# A nanobody against a Roseicella copper chaperone

Target, a copper chaperone from Roseicella (possibly one domain of it): MVRFKVGNMRCGGCARAVTAALRSVDPKAEVHVDLARREISVESWTSDDRLSHALRNAGFEGQRLAA

Starting nanobody, numbered sequentially like the target: QVQLQESGGGLVQAGGSLRLSCAASGGPLSRYLTAWFRQAPGKAREFAAGISAARGTIDYEDSVKGRFTISRDNAKNTMYLQMNSLKPEDTAVYYCAAKGYVIDPDTGKDEEVIYWGKGTQVTVSS

Folding the sequences together gives this model.
Amino acid sequence: MVRFKVGNMRCGGCARAVTAALRSVDPKAEVHVDLARREISVESWTSDDRLSHALRNAGFEGQRLAA
Amino acid sequence: QVQLQESGGGLVQAGGSLRLSCAASGGPLSRYLTAWFRQAPGKAREFAAGISAARGTIDYEDSVKGRFTISRDNAKNTMYLQMNSLKPEDTAVYYCAAKGYVIDPDTGKDEEVIYWGKGTQVTVSS
């Protein structure tokens, strides 16, 4: 499981857009959103770099957090 | 380091069943994103069935859904794939895999890692 800080994810609409961005590179990704902390957790067979790139392409910050 | 060893492959007639096992050592499978992948001759390795680490969520590739059942026995540190109603199209080398993270001792940062078994051949004859 990889965790990201997504500083500009401020609302439910942003959370849905983040989830959609990740699932565009892996439709089977398991995504959990903590909107209050502006953090997400992802389980995916897609590389962490590809997940981070997908967030950035969708206009979100995606700083990987230490496990 | 996690080591994975598949067993249970073989030759079976169409409509038959096989049960694959993936025995793990060096760490508990329950801490990893785990799956069975398969690779048919001349094709890319592809996901067949998996179990998530956090919630134990099970997922299947559409072509095997309803015929294959993935499970994990944490006490035995073993993952299984029950394959029923086998078709010639299911002929492939089946691999178990575990994805996790290890700390790089030089940087102190986690690095993603995927552990693979050596594979077990499944051949389904018509």

The structures and binding outcomes described here are computed predictions, with no experimental measurement behind them.

## Target Lys28 and the surroundings of Trp45

Step 1 was D59Q, in CDR2, and predicted affinity rose relative to the starting design. Binder Asp59 had formed a salt bridge with target Lys28. Gln59 still lay against that lysine but hydrogen-bonded to its backbone, while binder Leu33 gained contact with target Glu43. An exposed salt bridge often contributes little, so the neutral amide may have been the better partner. D59Q entered the running best.

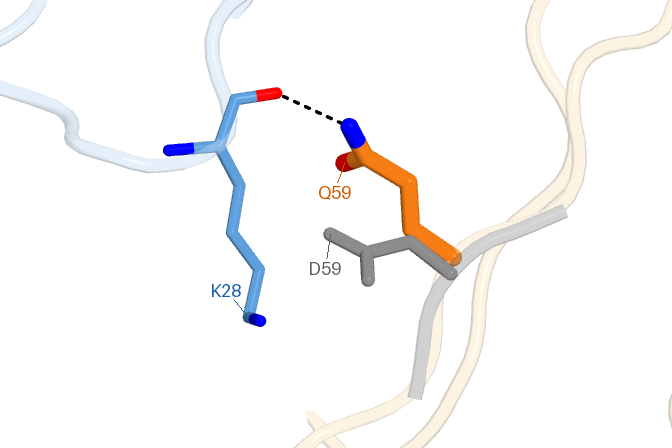
D59Q beside target Lys28, with the old side chain gray, the new one orange and target residues blue, as in all the close-ups. Each close-up shows one of several predicted models, with close polar atoms joined by dashes; the text goes by what most predictions agree on, which may be fewer bonds.

In step 2, the CDR3 variant I114H was predicted to perform worse than the running best. Binder Ile114 had rested against target Trp45, whereas histidine only grazed it. The flat, more polar ring probably covered the indole less well than a branched hydrocarbon, and isoleucine was kept.

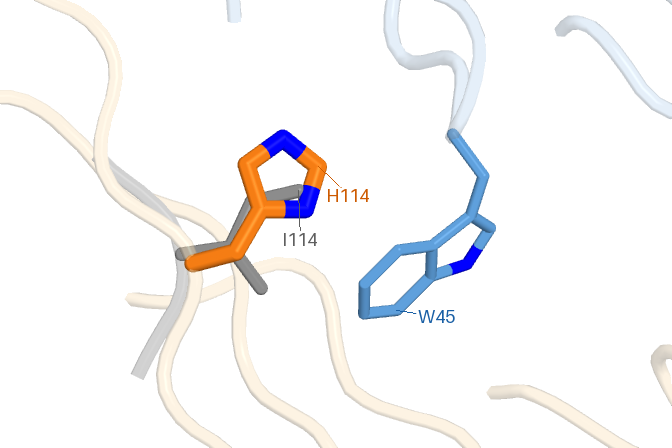
I114H beside target Trp45.

Step 3 combined L33V in CDR1, S52T in CDR2 and I114E in CDR3, and predicted binding went down sharply. No reliable complex could be modelled. Binder Leu33 had touched target Glu43, Ser44 and Trp45, Ser52 had hydrogen-bonded to target Glu30, and Ile114 had adjoined Trp45. Shortening one neighbour of the tryptophan and charging another could have been costly, but this step could not separate the substitutions. All were dropped.

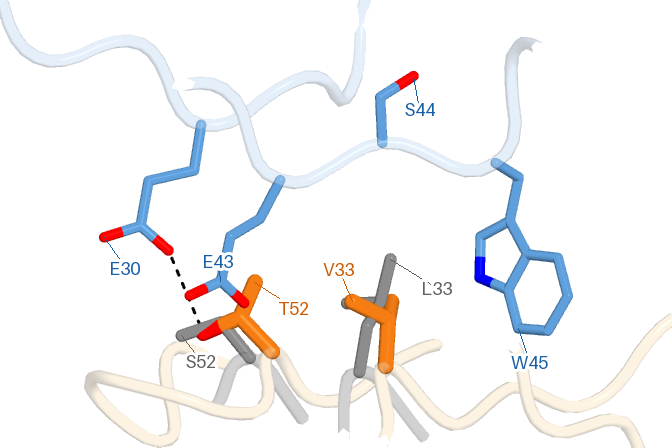
L33V and S52T with target Glu30, Glu43, Ser44 and Trp45.

Introduced into CDR1 in step 4, T34L left predicted affinity about the same. Both threonine and leucine made only marginal contact with target Trp45, suggesting that this side chain had little part in the interface. Binder Asp110 gained contact with target Ala67, without evident benefit. The running best retained Thr34.

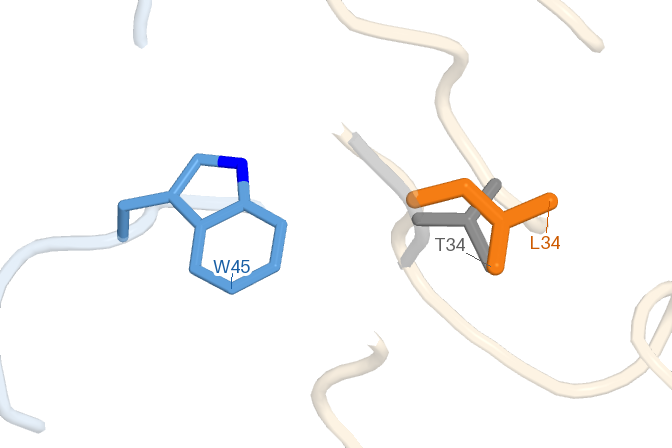
T34L near target Trp45.

## The acidic target residues Glu43 and Asp48

For the A54D variant of step 5, predicted affinity fell steeply. Binder Ala54, in CDR2, had used its backbone to hydrogen-bond to Glu43 on a target strand. Aspartate lost that bond and placed a negative charge near the glutamate, making repulsion a likely cause. New contacts elsewhere, including a hydrogen bond from binder Ser52 to Glu43, did not compensate, and alanine stayed.

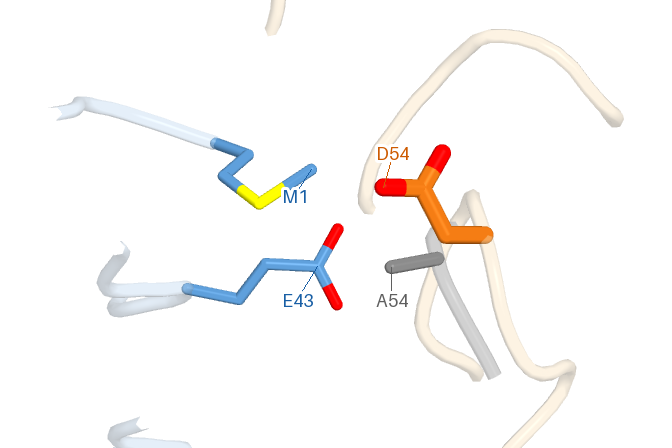
A54D with target Met1 and Glu43.

In step 6, the CDR3 variant Y101F did worse than the running best in the predictions. Binder Tyr101 had lain against target Met1, Val2, Asp48 and Arg64 and hydrogen-bonded to Asp48. Phenylalanine, which lacks the hydroxyl, lost Asp48, kept the other neighbours and reached Ala67. A salt bridge from binder Lys99 to Asp48 also disappeared. These polar links may have mattered in this setting, although that did not make them indispensable in every design. Y101F was set aside.

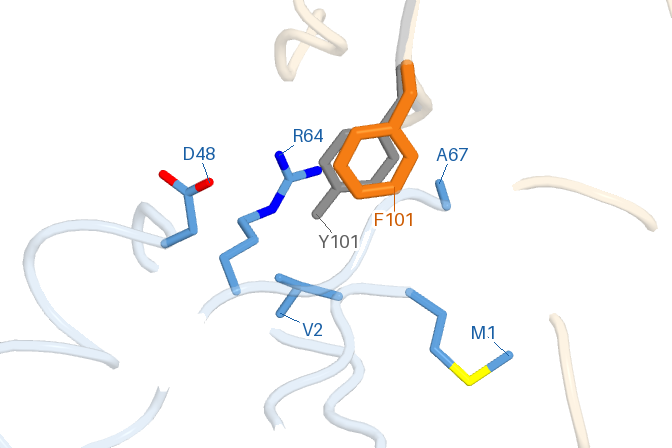
Y101F among target Met1, Val2, Asp48, Arg64 and Ala67.

Step 7 reversed a CDR3 charge with E112K, and predicted binding went down. Binder Glu112 had sat against target Ser47 and Asp48, hydrogen-bonding to the Asp48 backbone despite their like charges. Lysine might have seemed a natural partner for the aspartate, yet it made no lasting contact with the target.

The binder also lost the contacts of Lys99 with Asp48, Asp110 with Arg64 and Ile114 with Trp45. Glutamate can accept a hydrogen bond from a backbone amide and lysine cannot, so Glu112 had probably helped to position the loop. It was retained.

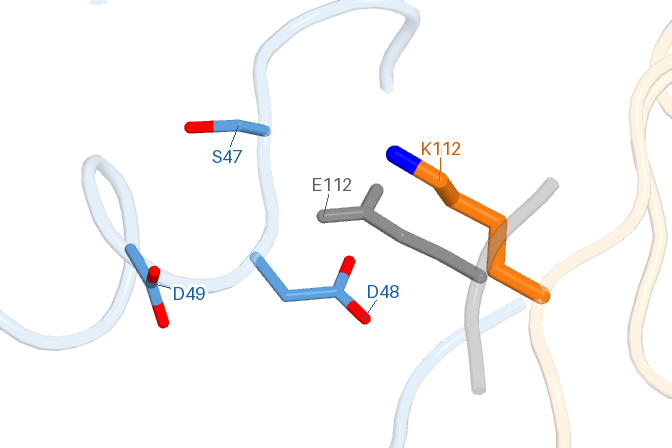
E112K with target Ser47, Asp48 and Asp49.

## Target Lys28, Trp45 and Glu30

Placed in CDR2 in step 8, Q59G compromised predicted affinity. Glycine had no side chain with which to lie along target Lys28 or bond to its backbone, and the position lost steady contact with the target. This supported a direct contribution from binder Gln59, which stayed.

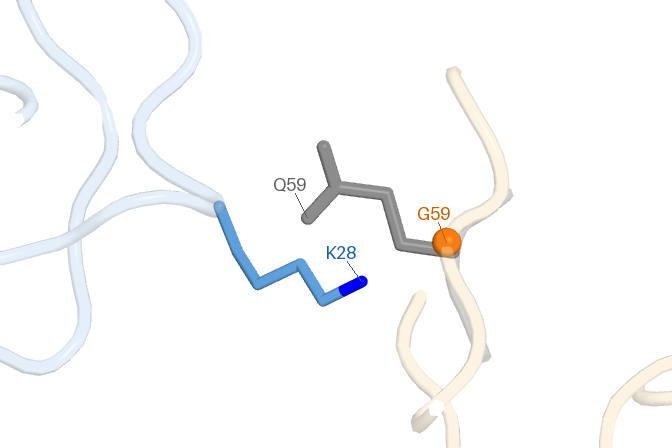
Q59G beside target Lys28.

For the CDR1 variant A35M, in step 9, predicted affinity dropped sharply, and the model found no dependable binding arrangement. Binder Ala35 had been in direct contact with target Trp45. Methionine is also hydrophobic but much longer, and it probably filled space that the indole needed. Alanine was kept.

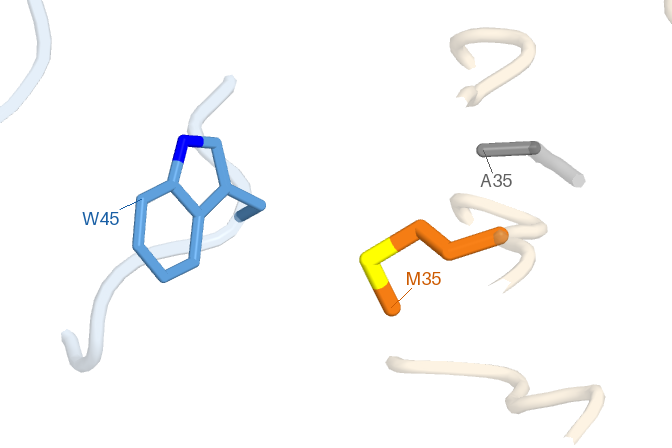
A35M beside target Trp45.

In step 10, a variant carrying L33E, T57S and E112F was predicted to perform far worse than the running best. With no trustworthy complex, its new contacts were unknown. The substitutions put a charge where binder Leu33 had met target Glu43 and Trp45, trimmed Thr57, which had hydrogen-bonded to target Glu30, and removed the Glu112 carboxylate from the Asp48 backbone. Any of these could have contributed, and none was carried forward.

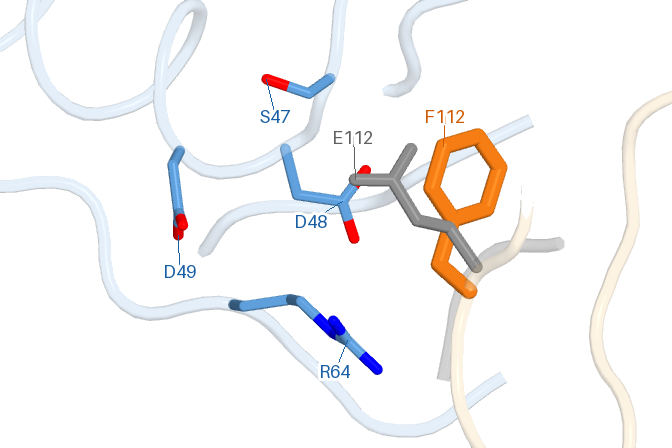
E112F with target Ser47, Asp48, Asp49 and Arg64.

Step 11 brought together A35F, R55M and T57N, and predicted binding went down greatly, again without a credible complex. In CDR2, binder Arg55 had formed a salt bridge with target Glu30 and a hydrogen bond with His32, neither of which methionine could reproduce. Thr57 had also bonded to Glu30. Crowding of target Trp45 by Phe35 would fit the result with A35M, although it was not tested alone. The variant was discarded.

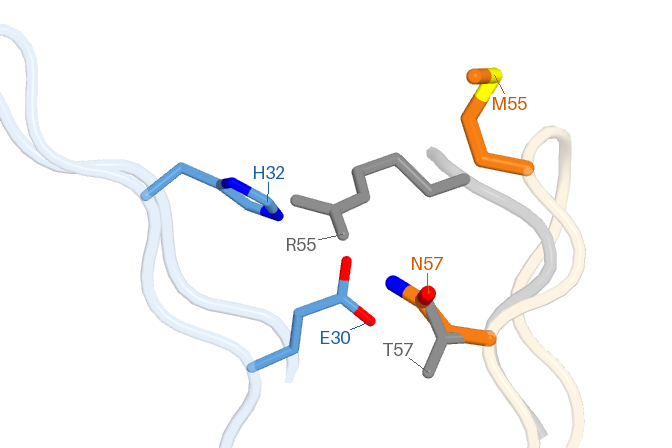
R55M and T57N near target Glu30 and His32, with the variant laid onto the earlier design's pose.

## The binder's CDR2 and CDR3 loops

Introduced together in step 12, A54V, T57P and D110L severely compromised predicted affinity. Binder Val54 hardly reached target Glu43, where alanine had made a backbone hydrogen bond. Pro57 touched target Glu30 but could not donate a hydrogen bond, and the bond from Ser52 to Glu30 also went. Leu110 kept its backbone bond to target Arg64 but lost the bond to the Ala67 backbone, and binder Lys65 came near the like-charged target Lys28. The combined loss of polar contacts was a plausible cause, and the running best was unchanged.

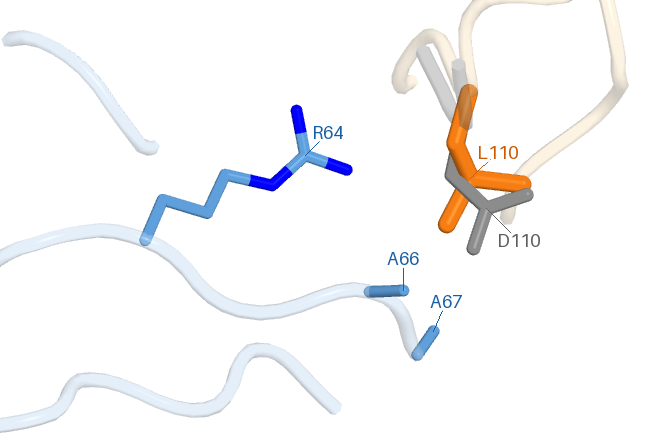
D110L with target Arg64, Ala66 and Ala67.

For the step 13 variant, with K99T, D110V and E111D in CDR3, predicted affinity fell far below that of the running best. No convincing complex emerged. Binder Lys99 had lain along target Trp45, bonded to the backbones of Ser44 and Thr46, and paired with Asp48. Threonine lacks both the reach and the charge for that role. However, Val110 also removed the carboxylate that had bonded to target Ala67, and Glu111 had been in faint contact with Arg64, so the cause remained unresolved. None was kept.

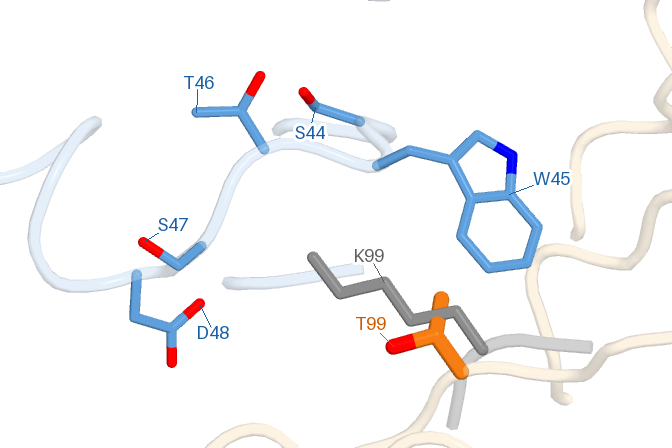
K99T with target Ser44, Trp45, Thr46, Ser47 and Asp48.

In step 14, S52T alone was predicted to perform better than the running best. Binder Thr52 preserved the serine's hydrogen bond to target Glu30 and added close nonbonded contact with the same residue, presumably through its extra methyl group. S52T was carried forward. Its success suggested that the loss in step 3 had come from L33V, I114E or the combination.

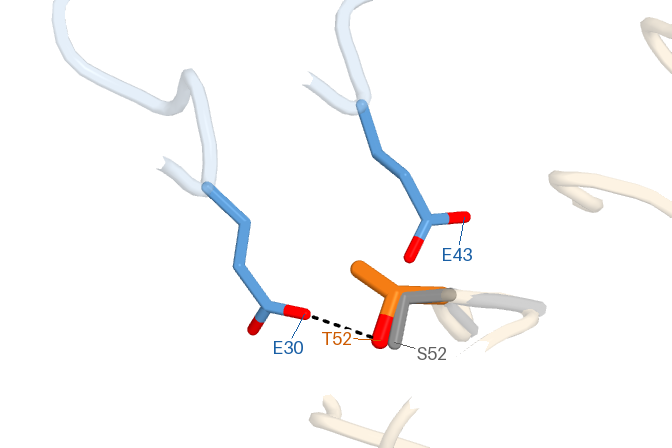
S52T with target Glu30 and Glu43.

Step 15 altered CDR2 with A54L, G56A and Q59D, and predicted binding went down. Binder Leu54 kept the backbone bond to target Glu43 and gained contact with His32. Position 56 stayed clear of the target as either glycine or alanine. Asp59 restored the salt bridge with target Lys28 at the expense of the bond to its backbone. That reversal of step 1 could account for the decline, but the other substitutions were not cleared, and all were dropped.

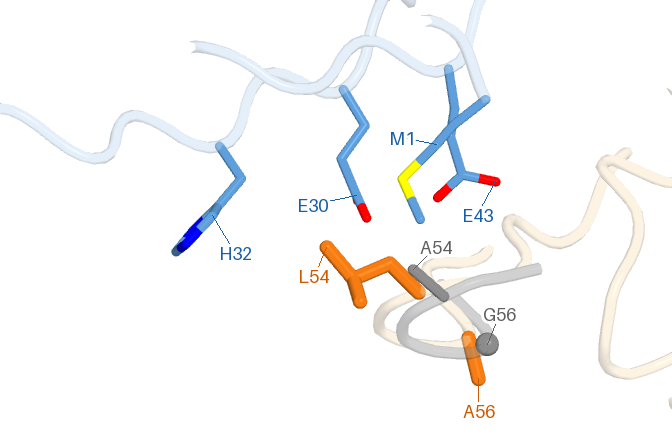
A54L and G56A with target Met1, Glu30, His32 and Glu43.

## Target Trp45 and the chain termini

Introduced in step 16, L33P, A97K and K99R greatly compromised predicted affinity, leaving no reliable model of the complex. All the original binder residues had touched target Trp45. Proline could have distorted the backbone at 33, lysine brought bulk and charge to 97, and the broader head of arginine might not have matched the backbone bonds of Lys99. These effects could not be told apart, and the variant was abandoned.

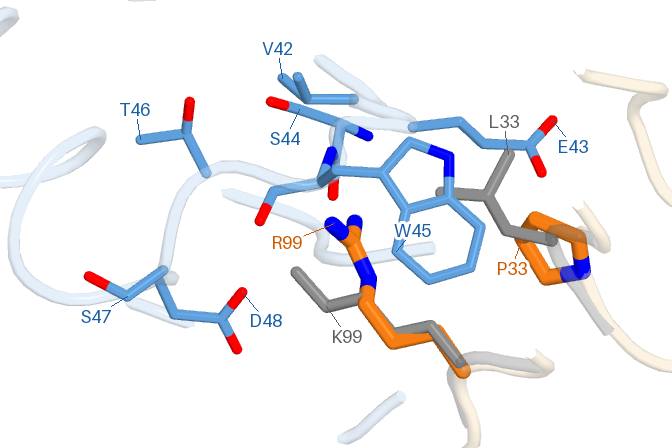
K99R and L33P with target Val42 through Asp48, with the variant laid onto the earlier design's pose.

For the step 17 variant, with R55Y, Y101L and E111Y, predicted affinity rose. Binder Tyr55 rested against target His32, to which arginine had hydrogen-bonded. Leu101 only brushed target Met1, Val2, Arg64 and Ala67 and lost the bond to Asp48, while position 111 had no persistent contact before or after. Binder Glu112 gained target Val2 and left Ser47, and both the Lys99 salt bridge to Asp48 and the Asp110 backbone bond to Arg64 were lost.

These contacts did not readily explain the gain. Ring contact with His32 may have helped, but no substitution was isolated. The result did show that the Asp48 links lost in step 6 were dispensable in this combination. All three substitutions joined the running best.

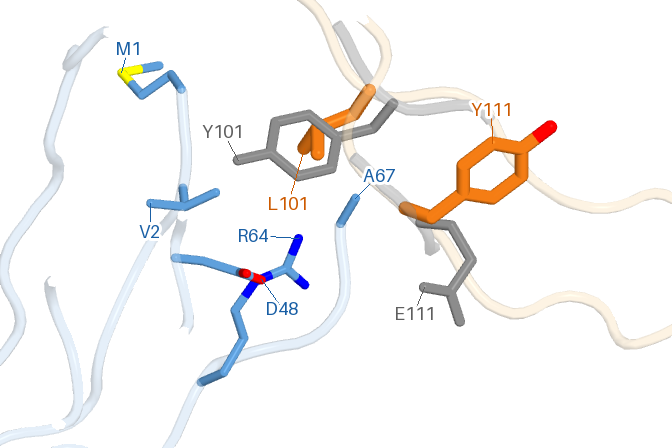
Y101L and E111Y with target Met1, Val2, Asp48, Arg64 and Ala67.

In step 18, the variant with L33M, A98F and E112Q was predicted to perform worse than the running best. Binder Met33 kept leucine's contacts with target Glu43, Ser44 and Trp45, and position 98 remained at the fringe of Trp45. Gln112 left target Val2 and Asp48 and bonded to the Met1 backbone instead. As in step 7, losing the Asp48 backbone bond accompanied a decline, though here its share was uncertain. None was retained.

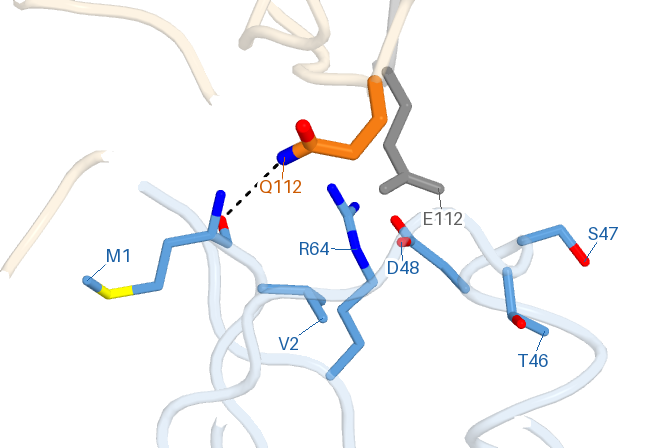
E112Q with target Met1, Val2, Thr46, Ser47, Asp48 and Arg64.

Step 19 tested A97K alone, and predicted binding went down drastically, with no dependable complex. Binder Ala97, at the base of CDR3, had sat against target Trp45, where a long, charged side chain probably had neither room nor access to water. This substitution could by itself have explained step 16. Alanine was kept.

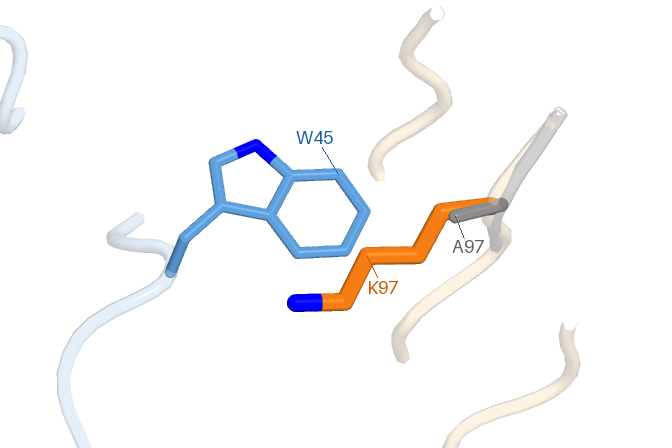
A97K beside target Trp45, with the variant laid onto the earlier design's pose.

## What the target asks of a binder

The best design overall came from step 17 and carried S52T, R55Y, D59Q, Y101L and E111Y. It was predicted to bind far better than the starting nanobody, and its interface was modelled with confidence.

Final sequence: QVQLQESGGGLVQAGGSLRLSCAASGGPLSRYLTAWFRQAPGKAREFAAGITAAYGTIQYEDSVKGRFTISRDNAKNTMYLQMNSLKPEDTAVYYCAAKGLVIDPDTGKDYEVIYWGKGTQVTVSS

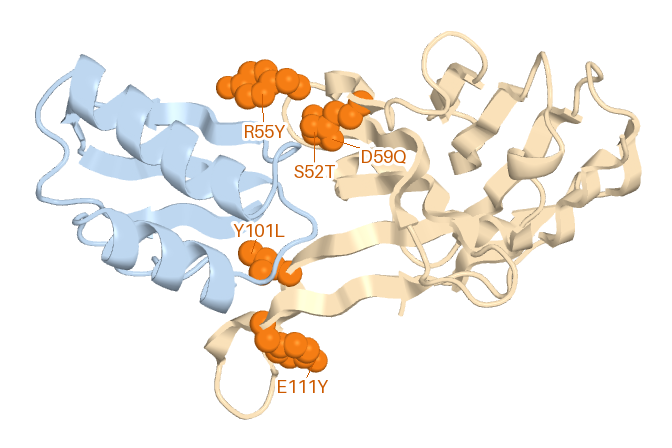
The final complex, with the target pale blue, the binder pale orange and the side chains that differ from the start shown as orange spheres.

The predictions favored, above all, a hydrophobic pocket for target Trp45. Binder Leu33, Ile114 and framework Phe37 and Phe47 lined it together with the stem of Lys99, while the small Ala35 and Ala97 appeared to leave room for the ring.

Along the target's strands, they favored compact hydroxyl side chains, binder Thr52 and Thr57, at Glu30, and backbone hydrogen bonds from Ala53 and Ala54 to Glu43. At target Lys28, glutamine at binder position 59 did better than aspartate or glycine. Tyr55 against target His32, Leu101 and Tyr111 were supported only as a group.

In CDR3, the favored designs kept side chains that bonded to the target's backbone: Lys99 to Ser44 and Thr46, Glu112 to Asp48, and Asp110 to Ala67. In the final model Asp110 also formed a salt bridge with target Arg64.

The predictions argued against bulk at binder positions 35 and 97, a more polar residue at 114, an acid at 54 beside target Glu43, and exchanging the backbone bond of Glu112 for an apparent match of charges.